# Designing a nanobody against a Penicillium protein

The target is an aminoglycoside phosphotransferase domain-containing protein from Penicillium, and the binder is a nanobody (VHH).

Target sequence, possibly a single domain: MNTESDHVKKIQTVLETANFAHLCSEATKIRQREDSLDVLTCSVNTEKFTSGTCNLVVALTFSDSTQWVARIMLPQDDDDDVAKLLLSEIVSMDFVRSKTTIPVPRIFGHNVSKNDFGFPYLLMEALPGTVLENR

Starting nanobody: DVQLVESGGGVVQPGGSLRLSCVASGYTVSSLAQGWYRQAPGKEREKVAHILRSGTLIYADSAKGRFTISRDESKNTVYLQMNSLRPEDTAAYYCRAINVPAMKDYWGQGTLVTVSS

Computed backbone of the complex, before any changes:
Amino acid sequence: MNTESDHVKKIQTVLETANFAHLCSEATKIRQREDSLDVLTCSVNTEKFTSGTCNLVVALTFSDSTQWVARIMLPQDDDDDVAKLLLSEIVSMDFVRSKTTIPVPRIFGHNVSKNDFGFPYLLMEALPGTVLENR
Amino acid sequence: DVQLVESGGGVVQPGGSLRLSCVASGYTVSSLAQGWYRQAPGKEREKVAHILRSGTLIYADSAKGRFTISRDESKNTVYLQMNSLRPEDTAAYYCRAINVPAMKDYWGQGTLVTVSS
Repeated sequence: MNTESDHVKKIQTVLETANFAHLCSEATKIRQREDSLDVLTCSVNTEKFTSGTCNLVVALTFSDSTQWVARIMLPQDDDDDVAKLLLSEIVSMDFVRSKTTIPVPRIFGHNVSKNDFGFPYLLMEALPGTVLENR
Repeated sequence: DVQLVESGGGVVQPGGSLRLSCVASGYTVSSLAQGWYRQAPGKEREKVAHILRSGTLIYADSAKGRFTISRDESKNTVYLQMNSLRPEDTAAYYCRAINVPAMKDYWGQGTLVTVSS
């Protein structure tokens, strides 16, 4: 069920109902713990995104100018397949990173099941050519 | 000062109907996405229905064909019409308003629905 209208509806559902405050809070907690930061804020511009067949990518910008991206799964017909797809993506990225010199984003966190953001997601490194502002 | 106040919960027999109301203040109901969620005892809170700013309606599988979400701008109110109620619909029902650009998520206090014979 991947009509153009259905795809747009899925994107709108995420952009209008996801709890991005929760996503930013979780990303901030990870950074504060890993980087020993006392004060850090995180924002997201949901008007700037890219989409594939099954996912949506937005940039998270921290108050220290660091950028991450969130890769968010669009609503699917089969919830079991979503978790498997995300876990497979994580394994594939880790394999490529460990076996090659191809630049692959680090994964900083994920939630592949039901969660307070509202959709499964990965938090990962913002590499050149991702959802970033051009210079 | 966004507030959401739910009403309309109660006790009904299986097969019965209820209409839940969520009166909003501090914003116009068409300016934000709105939703209904529910939480049964001992279970995680789950989505029931959303109405997007465009008017697009989104239903959980458990609600399709039985529940209808709607809004009335003149009363600044969002409704959930629940028909053909079943014991498994027993839960606290919560109204939600989502302002994604402002990163604000607003919830009402909840209204209890009990479906029992």

The site centres on a largely helical stretch of the target from Lys9 to Cys24, with Thr46 and Gly118 nearby. In the starting design, all three of the nanobody's binding loops (CDR1, CDR2 and CDR3) meet the target's Glu16. Residues are numbered sequentially along each chain, not by an antibody scheme.

All structures and outcomes here are computed rather than measured, with each effect drawn from a comparison of predicted interfaces. Every candidate is made from the best design so far and judged against it.

1. The binder's Ala33, in CDR1, rests against the target's Glu16. Is serine in its place positive, negative or null for affinity? Null, the prediction suggests, so alanine stays. Serine keeps the contact and adds a hydrogen bond to the backbone of Glu16. The new bond may only repay the cost of taking a hydroxyl group out of water.

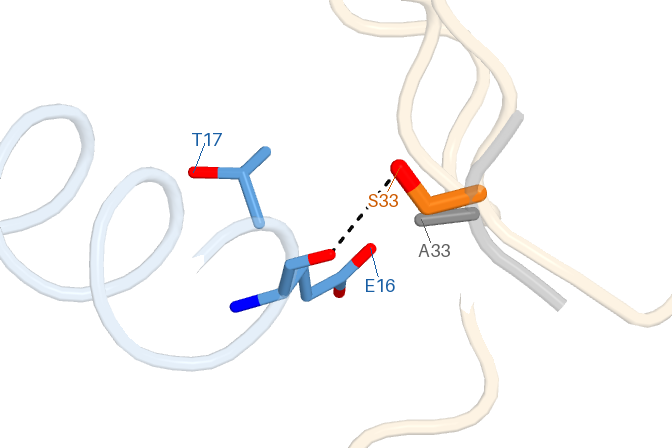
Serine in place of Ala33, with the old side chain gray, the new one orange, and target Glu16 and Thr17 blue. Here and below, any dashes link polar atoms that lie close in one sampled model; some don't hold up in repeat predictions, and the text doesn't count them.

2. Leu52, in the binder's CDR2, lies against target Gln12 and Glu16. Were the binder to carry isoleucine there, how would it fare? It is predicted to fare far worse, and no reliable bound arrangement emerges. The two side chains are equal in size and similarly hydrophobic, so shape is the likely issue: isoleucine branches closer to the backbone.

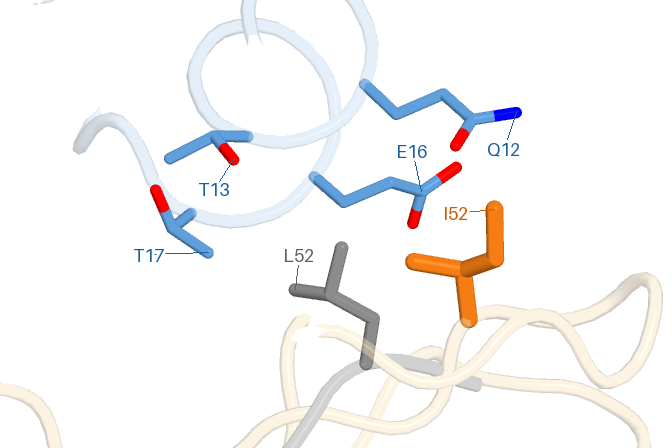
Isoleucine in place of Leu52, beside target Gln12, Thr13, Glu16 and Thr17.

3. Take alanine in place of Leu52, which touches target Gln12 and Glu16, with glutamate in place of CDR3's Asp105, which hydrogen-bonds to target Asn19. Gain, loss or wash? A large predicted loss, with the binder's placement uncertain. Alanine removes most of leucine's packing surface and glutamate pushes the charge farther out, so either could be responsible.

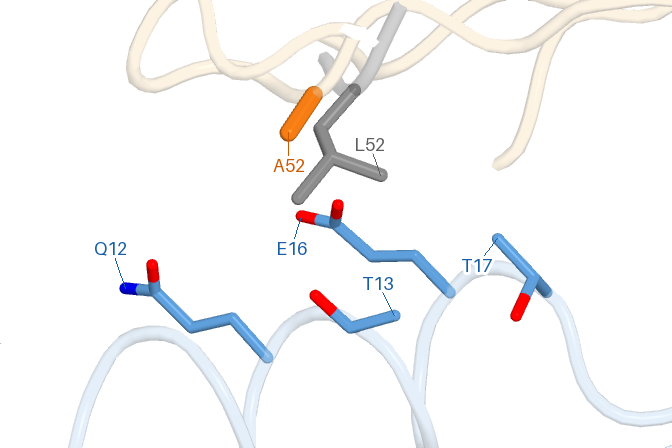
Alanine in place of Leu52, near target Gln12, Thr13, Glu16 and Thr17.

4. What happens to complex formation with serine in place of Ala33, next to target Glu16, and lysine in place of Asp105, the partner of target Asn19? It is predicted to be strongly disfavoured, and no new contacts can be trusted. Serine alone is neutral in candidate 1, so suspicion falls on lysine, which lengthens the side chain and reverses its charge.

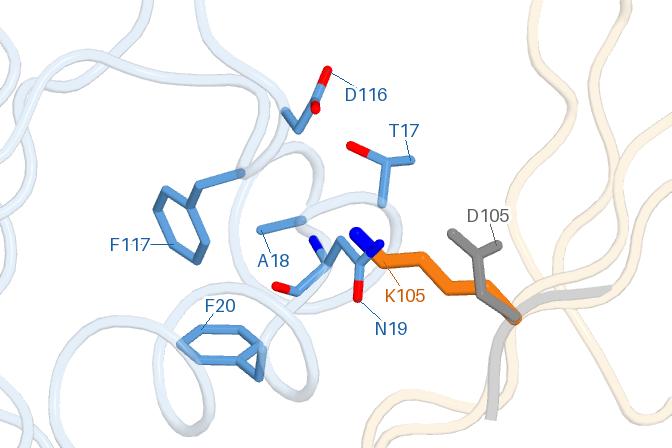
Lysine in place of Asp105, overlaid on the earlier pose near target Ala18, Asn19 and Phe20.

5. The binder's Thr56, in CDR2, meets target Lys9, while its Met103, in CDR3, covers target Ala21 and Cys24. How do serine in place of Thr56 and valine in place of Met103 rate for affinity? Strongly negative, by prediction. No dependable pose is available to explain this, although short, branched valine may fail to reach the surface that methionine covers.

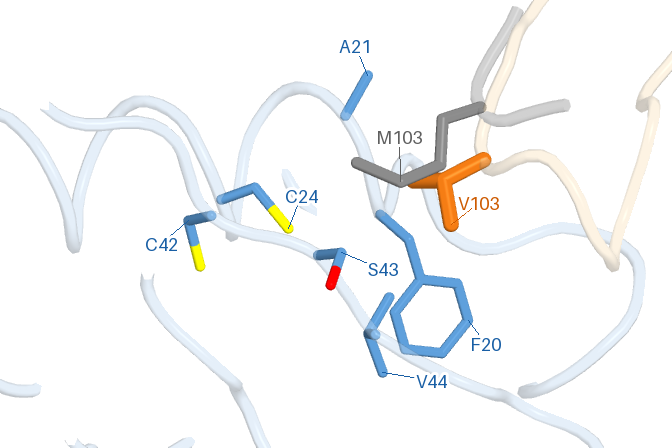
Valine in place of Met103, with target Phe20, Ala21, Cys24 and Ser43.

6. How would the binder fare with alanine in place of Thr56, which leans on target Lys9, and isoleucine in place of Leu57, which only grazes that lysine? Worse than the best design so far, the prediction indicates. Its position on the target is unresolved. Losing a hydroxyl and moving a branch point might reshape CDR2, but the two effects cannot be separated.

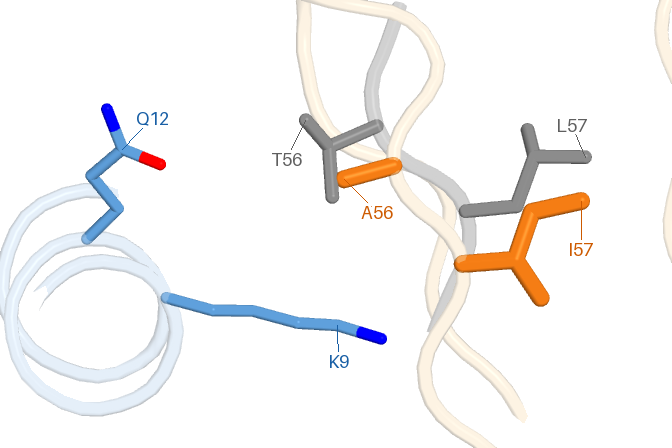
Alanine in place of Thr56 and isoleucine in place of Leu57, near target Lys9 and Gln12.

7. The binder's Ala33 touches target Glu16, and its Arg53, in CDR2, holds that glutamate through a salt bridge and a backbone hydrogen bond. Is tyrosine in place of Ala33, with histidine in place of Arg53, a gain, loss or wash? A large computed loss, leaving no credible pose. Tyrosine may crowd Glu16, and the shorter, mostly uncharged histidine is unlikely to preserve the salt bridge.

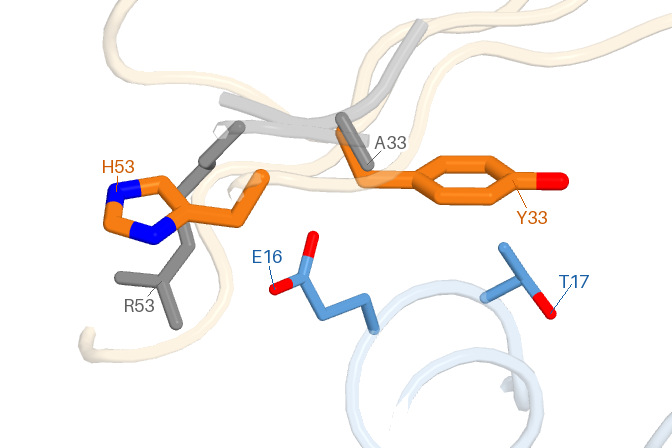
Histidine in place of Arg53 and tyrosine in place of Ala33, overlaid on the earlier pose by target Glu16 and Thr17.

8. The binder's Leu52 sits against target Gln12 and Glu16, and its Ile98, in CDR3, brushes target Glu16, Thr17 and Ala18. How does complex formation respond to asparagine in place of Leu52 and tyrosine in place of Ile98? It is predicted to be strongly disfavoured, with no clear binding geometry. Polar asparagine may pack poorly, or the tyrosine ring may be too bulky.

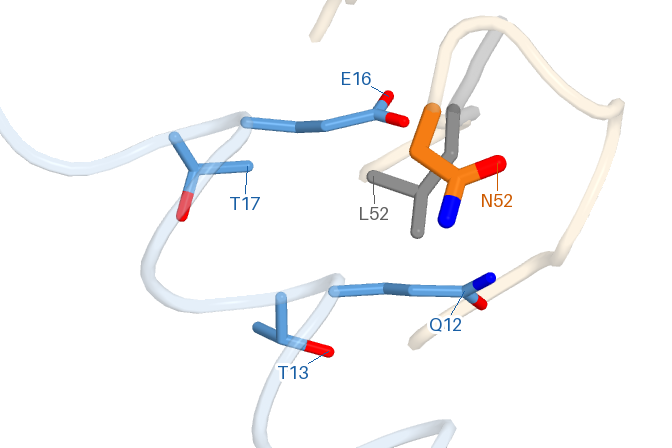
Asparagine in place of Leu52, overlaid on the earlier pose with target Gln12, Thr13 and Glu16.

9. Consider asparagine in place of CDR2's Ile58, which contacts target Lys9, and valine in place of Met103, which contacts target Ala21 and Cys24. Positive, negative or null for affinity? Strongly negative in the prediction, and the contacts cannot be assigned. Both mutations remove nonpolar surface. Valine also appears in candidate 5, which makes it a suspect, but neither candidate isolates it.

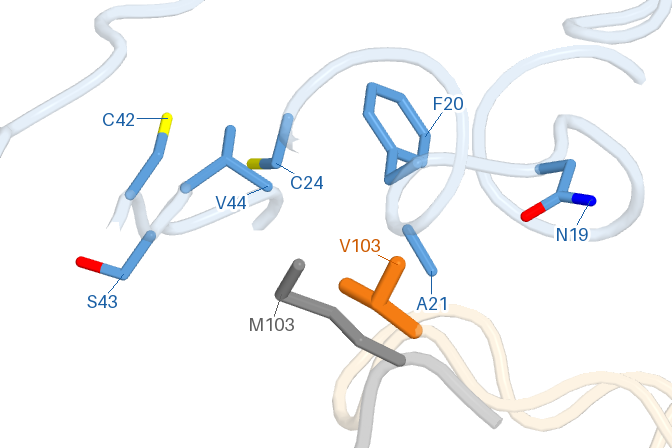
Valine in place of Met103, overlaid on the earlier pose with target Phe20, Ala21 and Cys24.

10. Were the binder to carry valine in place of Ile98, which only skims target Glu16, Thr17 and Ala18, how would it fare? Better, according to the prediction, and this becomes the best design so far. Val98 settles against target Thr17. Since the smaller residue makes the firmer contact, trimming one carbon probably lets CDR3 sit more comfortably on the helix.

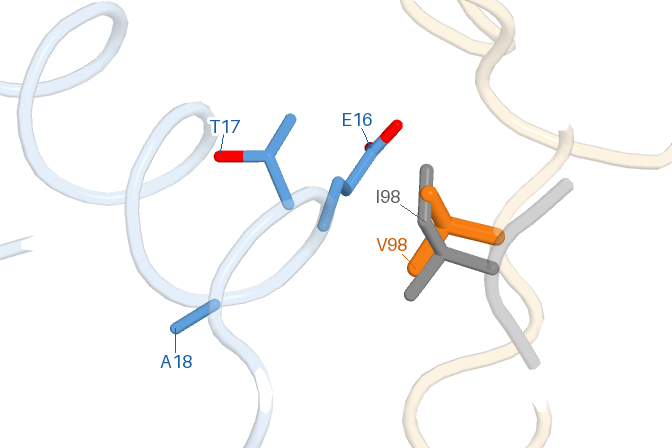
Valine in place of Ile98, beside target Glu16, Thr17 and Ala18.

11. With Val98 carried forward, the binder's Asp105 hardly reaches target Asn19, while its Thr56 still meets target Lys9. Is serine in place of Thr56, with isoleucine in place of Asp105, a gain, loss or wash? A predicted gain, and both mutations are kept. Ser56 stays against Lys9, Ile105 packs against Asn19, and the binder's Leu52 picks up target Thr13. Trading a poorly engaged charge for nonpolar contact is a plausible benefit, though the credit belongs to the pair.

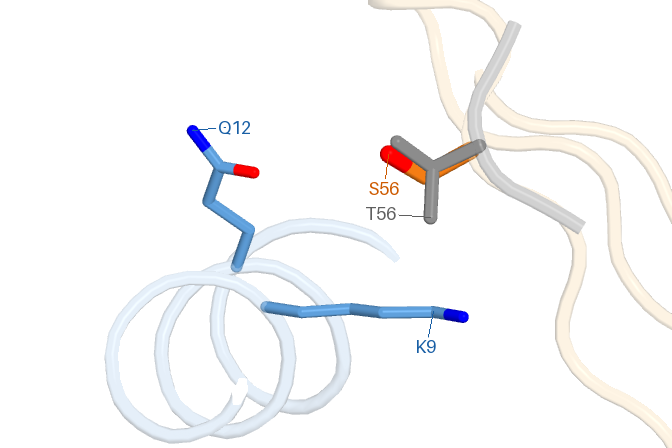
Serine in place of Thr56, near target Lys9 and Gln12.

12. What does threonine in place of Arg53, the salt-bridge partner of target Glu16, do to complex formation? It is predicted to disfavour it, so arginine stays. Thr53 retains the packing and the backbone hydrogen bond, and makes another hydrogen bond to Glu16, but the salt bridge is gone. A neutral hydroxyl apparently cannot replace a positive charge beside this carboxylate.

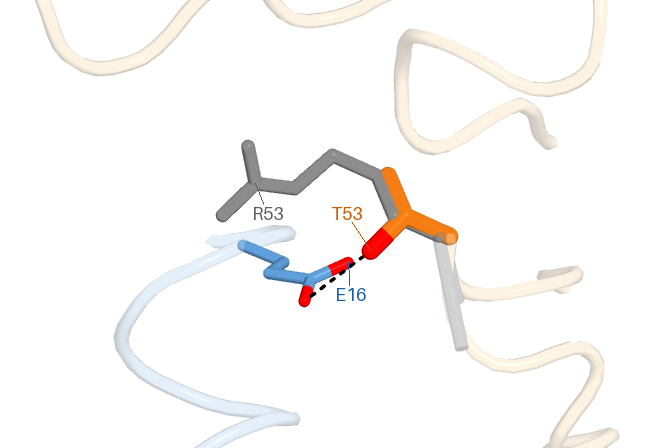
Threonine in place of Arg53, with target Glu16.

13. In the binder's CDR3, Ala102 has no lasting contact with the target, and Met103 now spans target Phe20, Ala21 and Cys24. How do serine in place of Ala102 and leucine in place of Met103 rate for affinity? Negative, by prediction. Ser102 finds no steady partner either. Leu103 touches target Phe20 and Thr46 but leaves Ala21 and Cys24, while the binder's Val100 loses Phe20 and Thr46. Leucine seems to take over its neighbour's patch while giving up its own, although serine could also alter the loop.

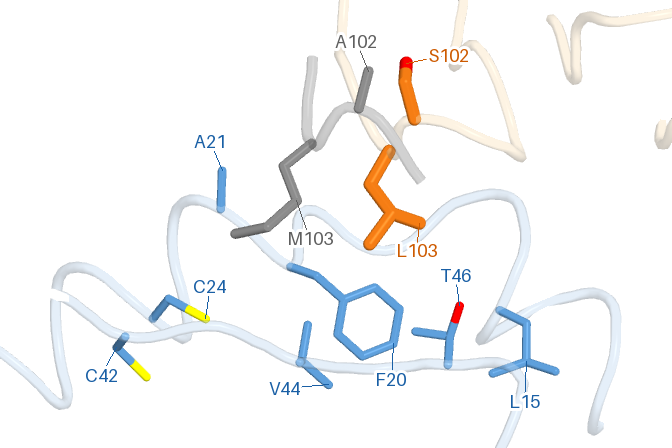
Leucine in place of Met103 and serine in place of Ala102, near target Phe20, Ala21, Cys24 and Thr46.

14. The binder's Ser56 touches target Lys9, and its Val100, in CDR3, nestles among target Leu15, Glu16, Phe20 and Thr46. How would it fare with asparagine in place of Ser56 and serine in place of Val100? It is expected to fare better, and both mutations are carried forward. Asn56 remains against Lys9, and Ser100 exchanges valine's packing for a hydrogen bond to the backbone of Leu15. The binder's Val98 also gains target Glu16, and its Met103 gains target Ser43. A small polar anchor may help seat CDR3, but Asn56 could contribute too.

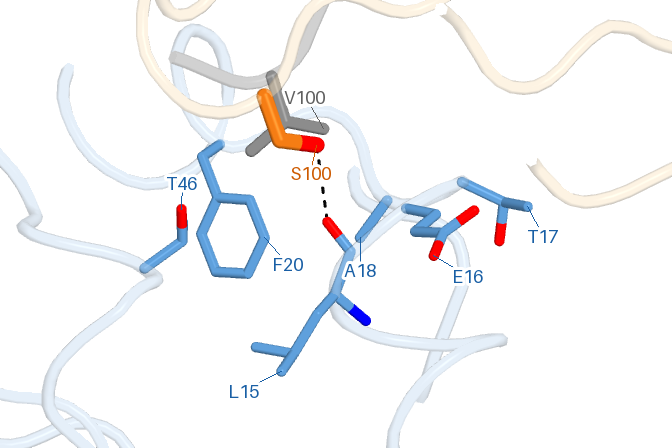
Serine in place of Val100, with target Leu15, Glu16, Phe20 and Thr46.

15. Is arginine in place of Ala33, which still abuts target Glu16, a gain, loss or wash? A large predicted loss, with no trustworthy placement of the binder. A positive charge near glutamate might look attractive, but the binder's Arg53 already supplies one, and position 33 probably lacks room for so long a side chain.

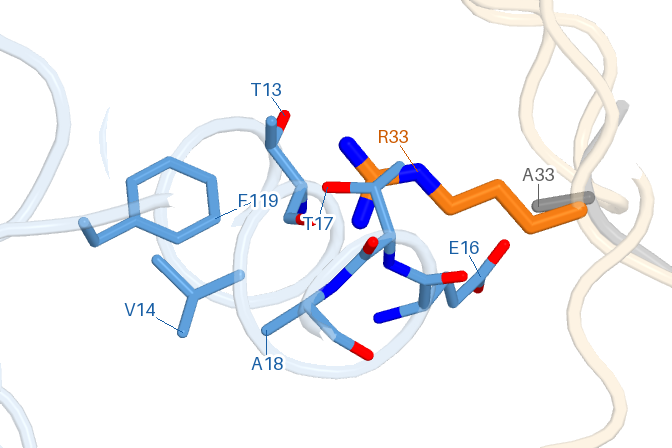
Arginine in place of Ala33, overlaid on the earlier pose near target Thr13, Glu16 and Thr17.

16. The binder's Val98 lies against target Glu16, and its Ile105 against target Asn19. How is complex formation affected by arginine in place of Val98 and glycine in place of Ile105? It is predicted to be strongly disfavoured, and the bound geometry is unclear. Arginine may overfill a spot where valine outperforms isoleucine, while glycine removes a packing side chain and may loosen the loop.

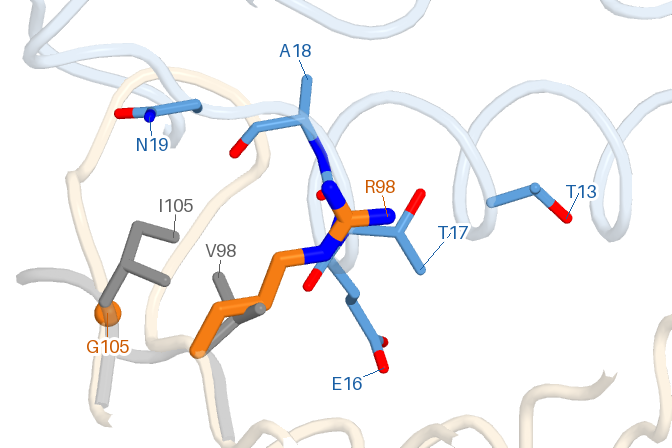
Arginine in place of Val98 and glycine in place of Ile105, overlaid on the earlier pose with target Glu16, Thr17 and Asn19.

17. The binder's Leu52 covers target Gln12, Thr13 and Glu16, and its Ser100 bonds to the backbone of target Leu15. Are aspartate in place of Leu52 and glutamine in place of Ser100 together positive, negative or null for affinity? Strongly negative, as computed, with no reliable contacts to inspect. Aspartate would put a negative charge near Glu16, and glutamine may be too long to reproduce serine's bond.

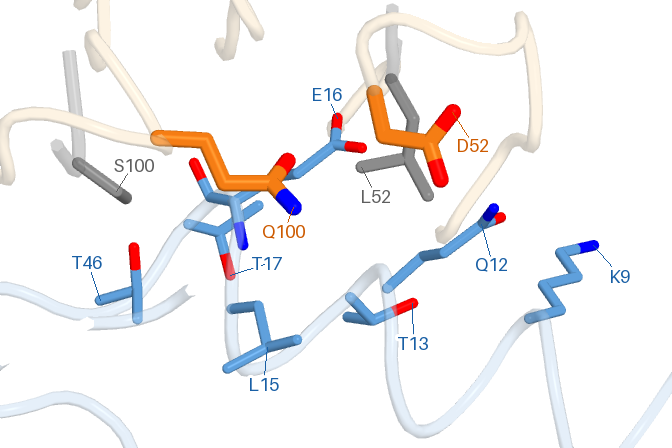
Glutamine in place of Ser100 and aspartate in place of Leu52, overlaid on the earlier pose with target Gln12, Thr13, Leu15 and Glu16.

18. How would the binder fare with aspartate in place of Ala33, beside target Glu16, and valine in place of Ser100, which bonds to target Leu15? Far worse, the prediction says, and no convincing pose emerges. Valine gives up the hydroxyl but is accommodated in earlier designs, so repulsion or crowding between Asp33 and Glu16 may be the larger problem. The pair cannot prove it.

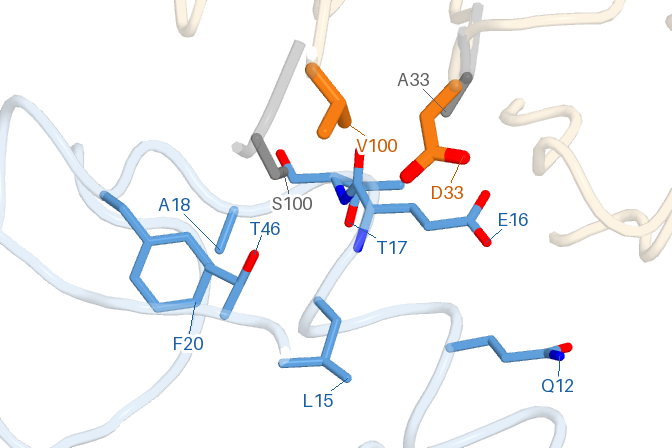
Valine in place of Ser100 and aspartate in place of Ala33, overlaid on the earlier pose near target Leu15, Glu16 and Phe20.

The best design overall is candidate 14. Relative to the start, it carries asparagine in place of Thr56, valine in place of Ile98, serine in place of Val100 and isoleucine in place of Asp105. It is predicted to be far better than the starting nanobody, with moderate confidence in the modelled interface.

Final nanobody: DVQLVESGGGVVQPGGSLRLSCVASGYTVSSLAQGWYRQAPGKEREKVAHILRSGNLIYADSAKGRFTISRDESKNTVYLQMNSLRPEDTAAYYCRAVNSPAMKIYWGQGTLVTVSS

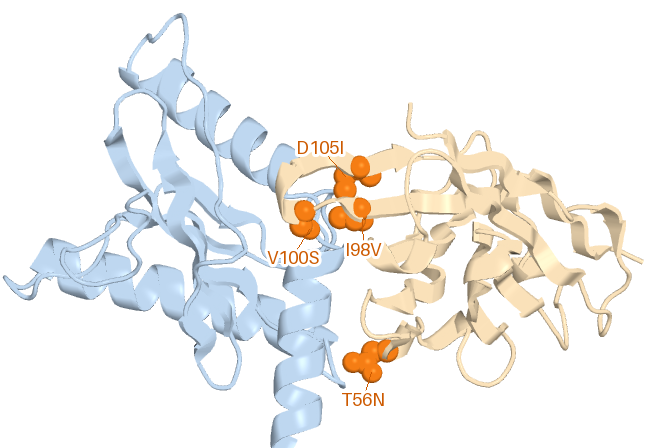
The whole final complex, with the target pale blue, the binder pale orange, and side chains that differ from the start as orange spheres.

What, then, does this target want from a binder? The predictions favour a close fit around its Glu16. On the binder, that means positively charged arginine at 53, leucine at 52 across target Gln12, Thr13 and Glu16, and a small residue, alanine or serine, at 33. The binder's Asn56, Leu57 and Ile58 gather around target Lys9. Its His50 and Arg96 meet target Thr17, and its framework Lys47 bonds to the backbone of target Gly118, although no candidate tests these last three positions.

In CDR3, the predictions favour compact valine at 98 and long, flexible methionine at 103, reaching target Phe20, Ala21, Cys24 and Ser43. They also favour a small hydrogen-bonding serine at 100, facing the backbone of target Leu15, and nonpolar isoleucine at 105 against target Asn19, though each is supported only as half of a pair.

The predictions argue most directly against isoleucine at 52, arginine at 33 and losing the charge at 53. Paired mutations add more tentative warnings against small or polar residues at 52, bulk at 33 or 98, branched replacements at 103, lysine at 105, and negative charges near the target's Glu16.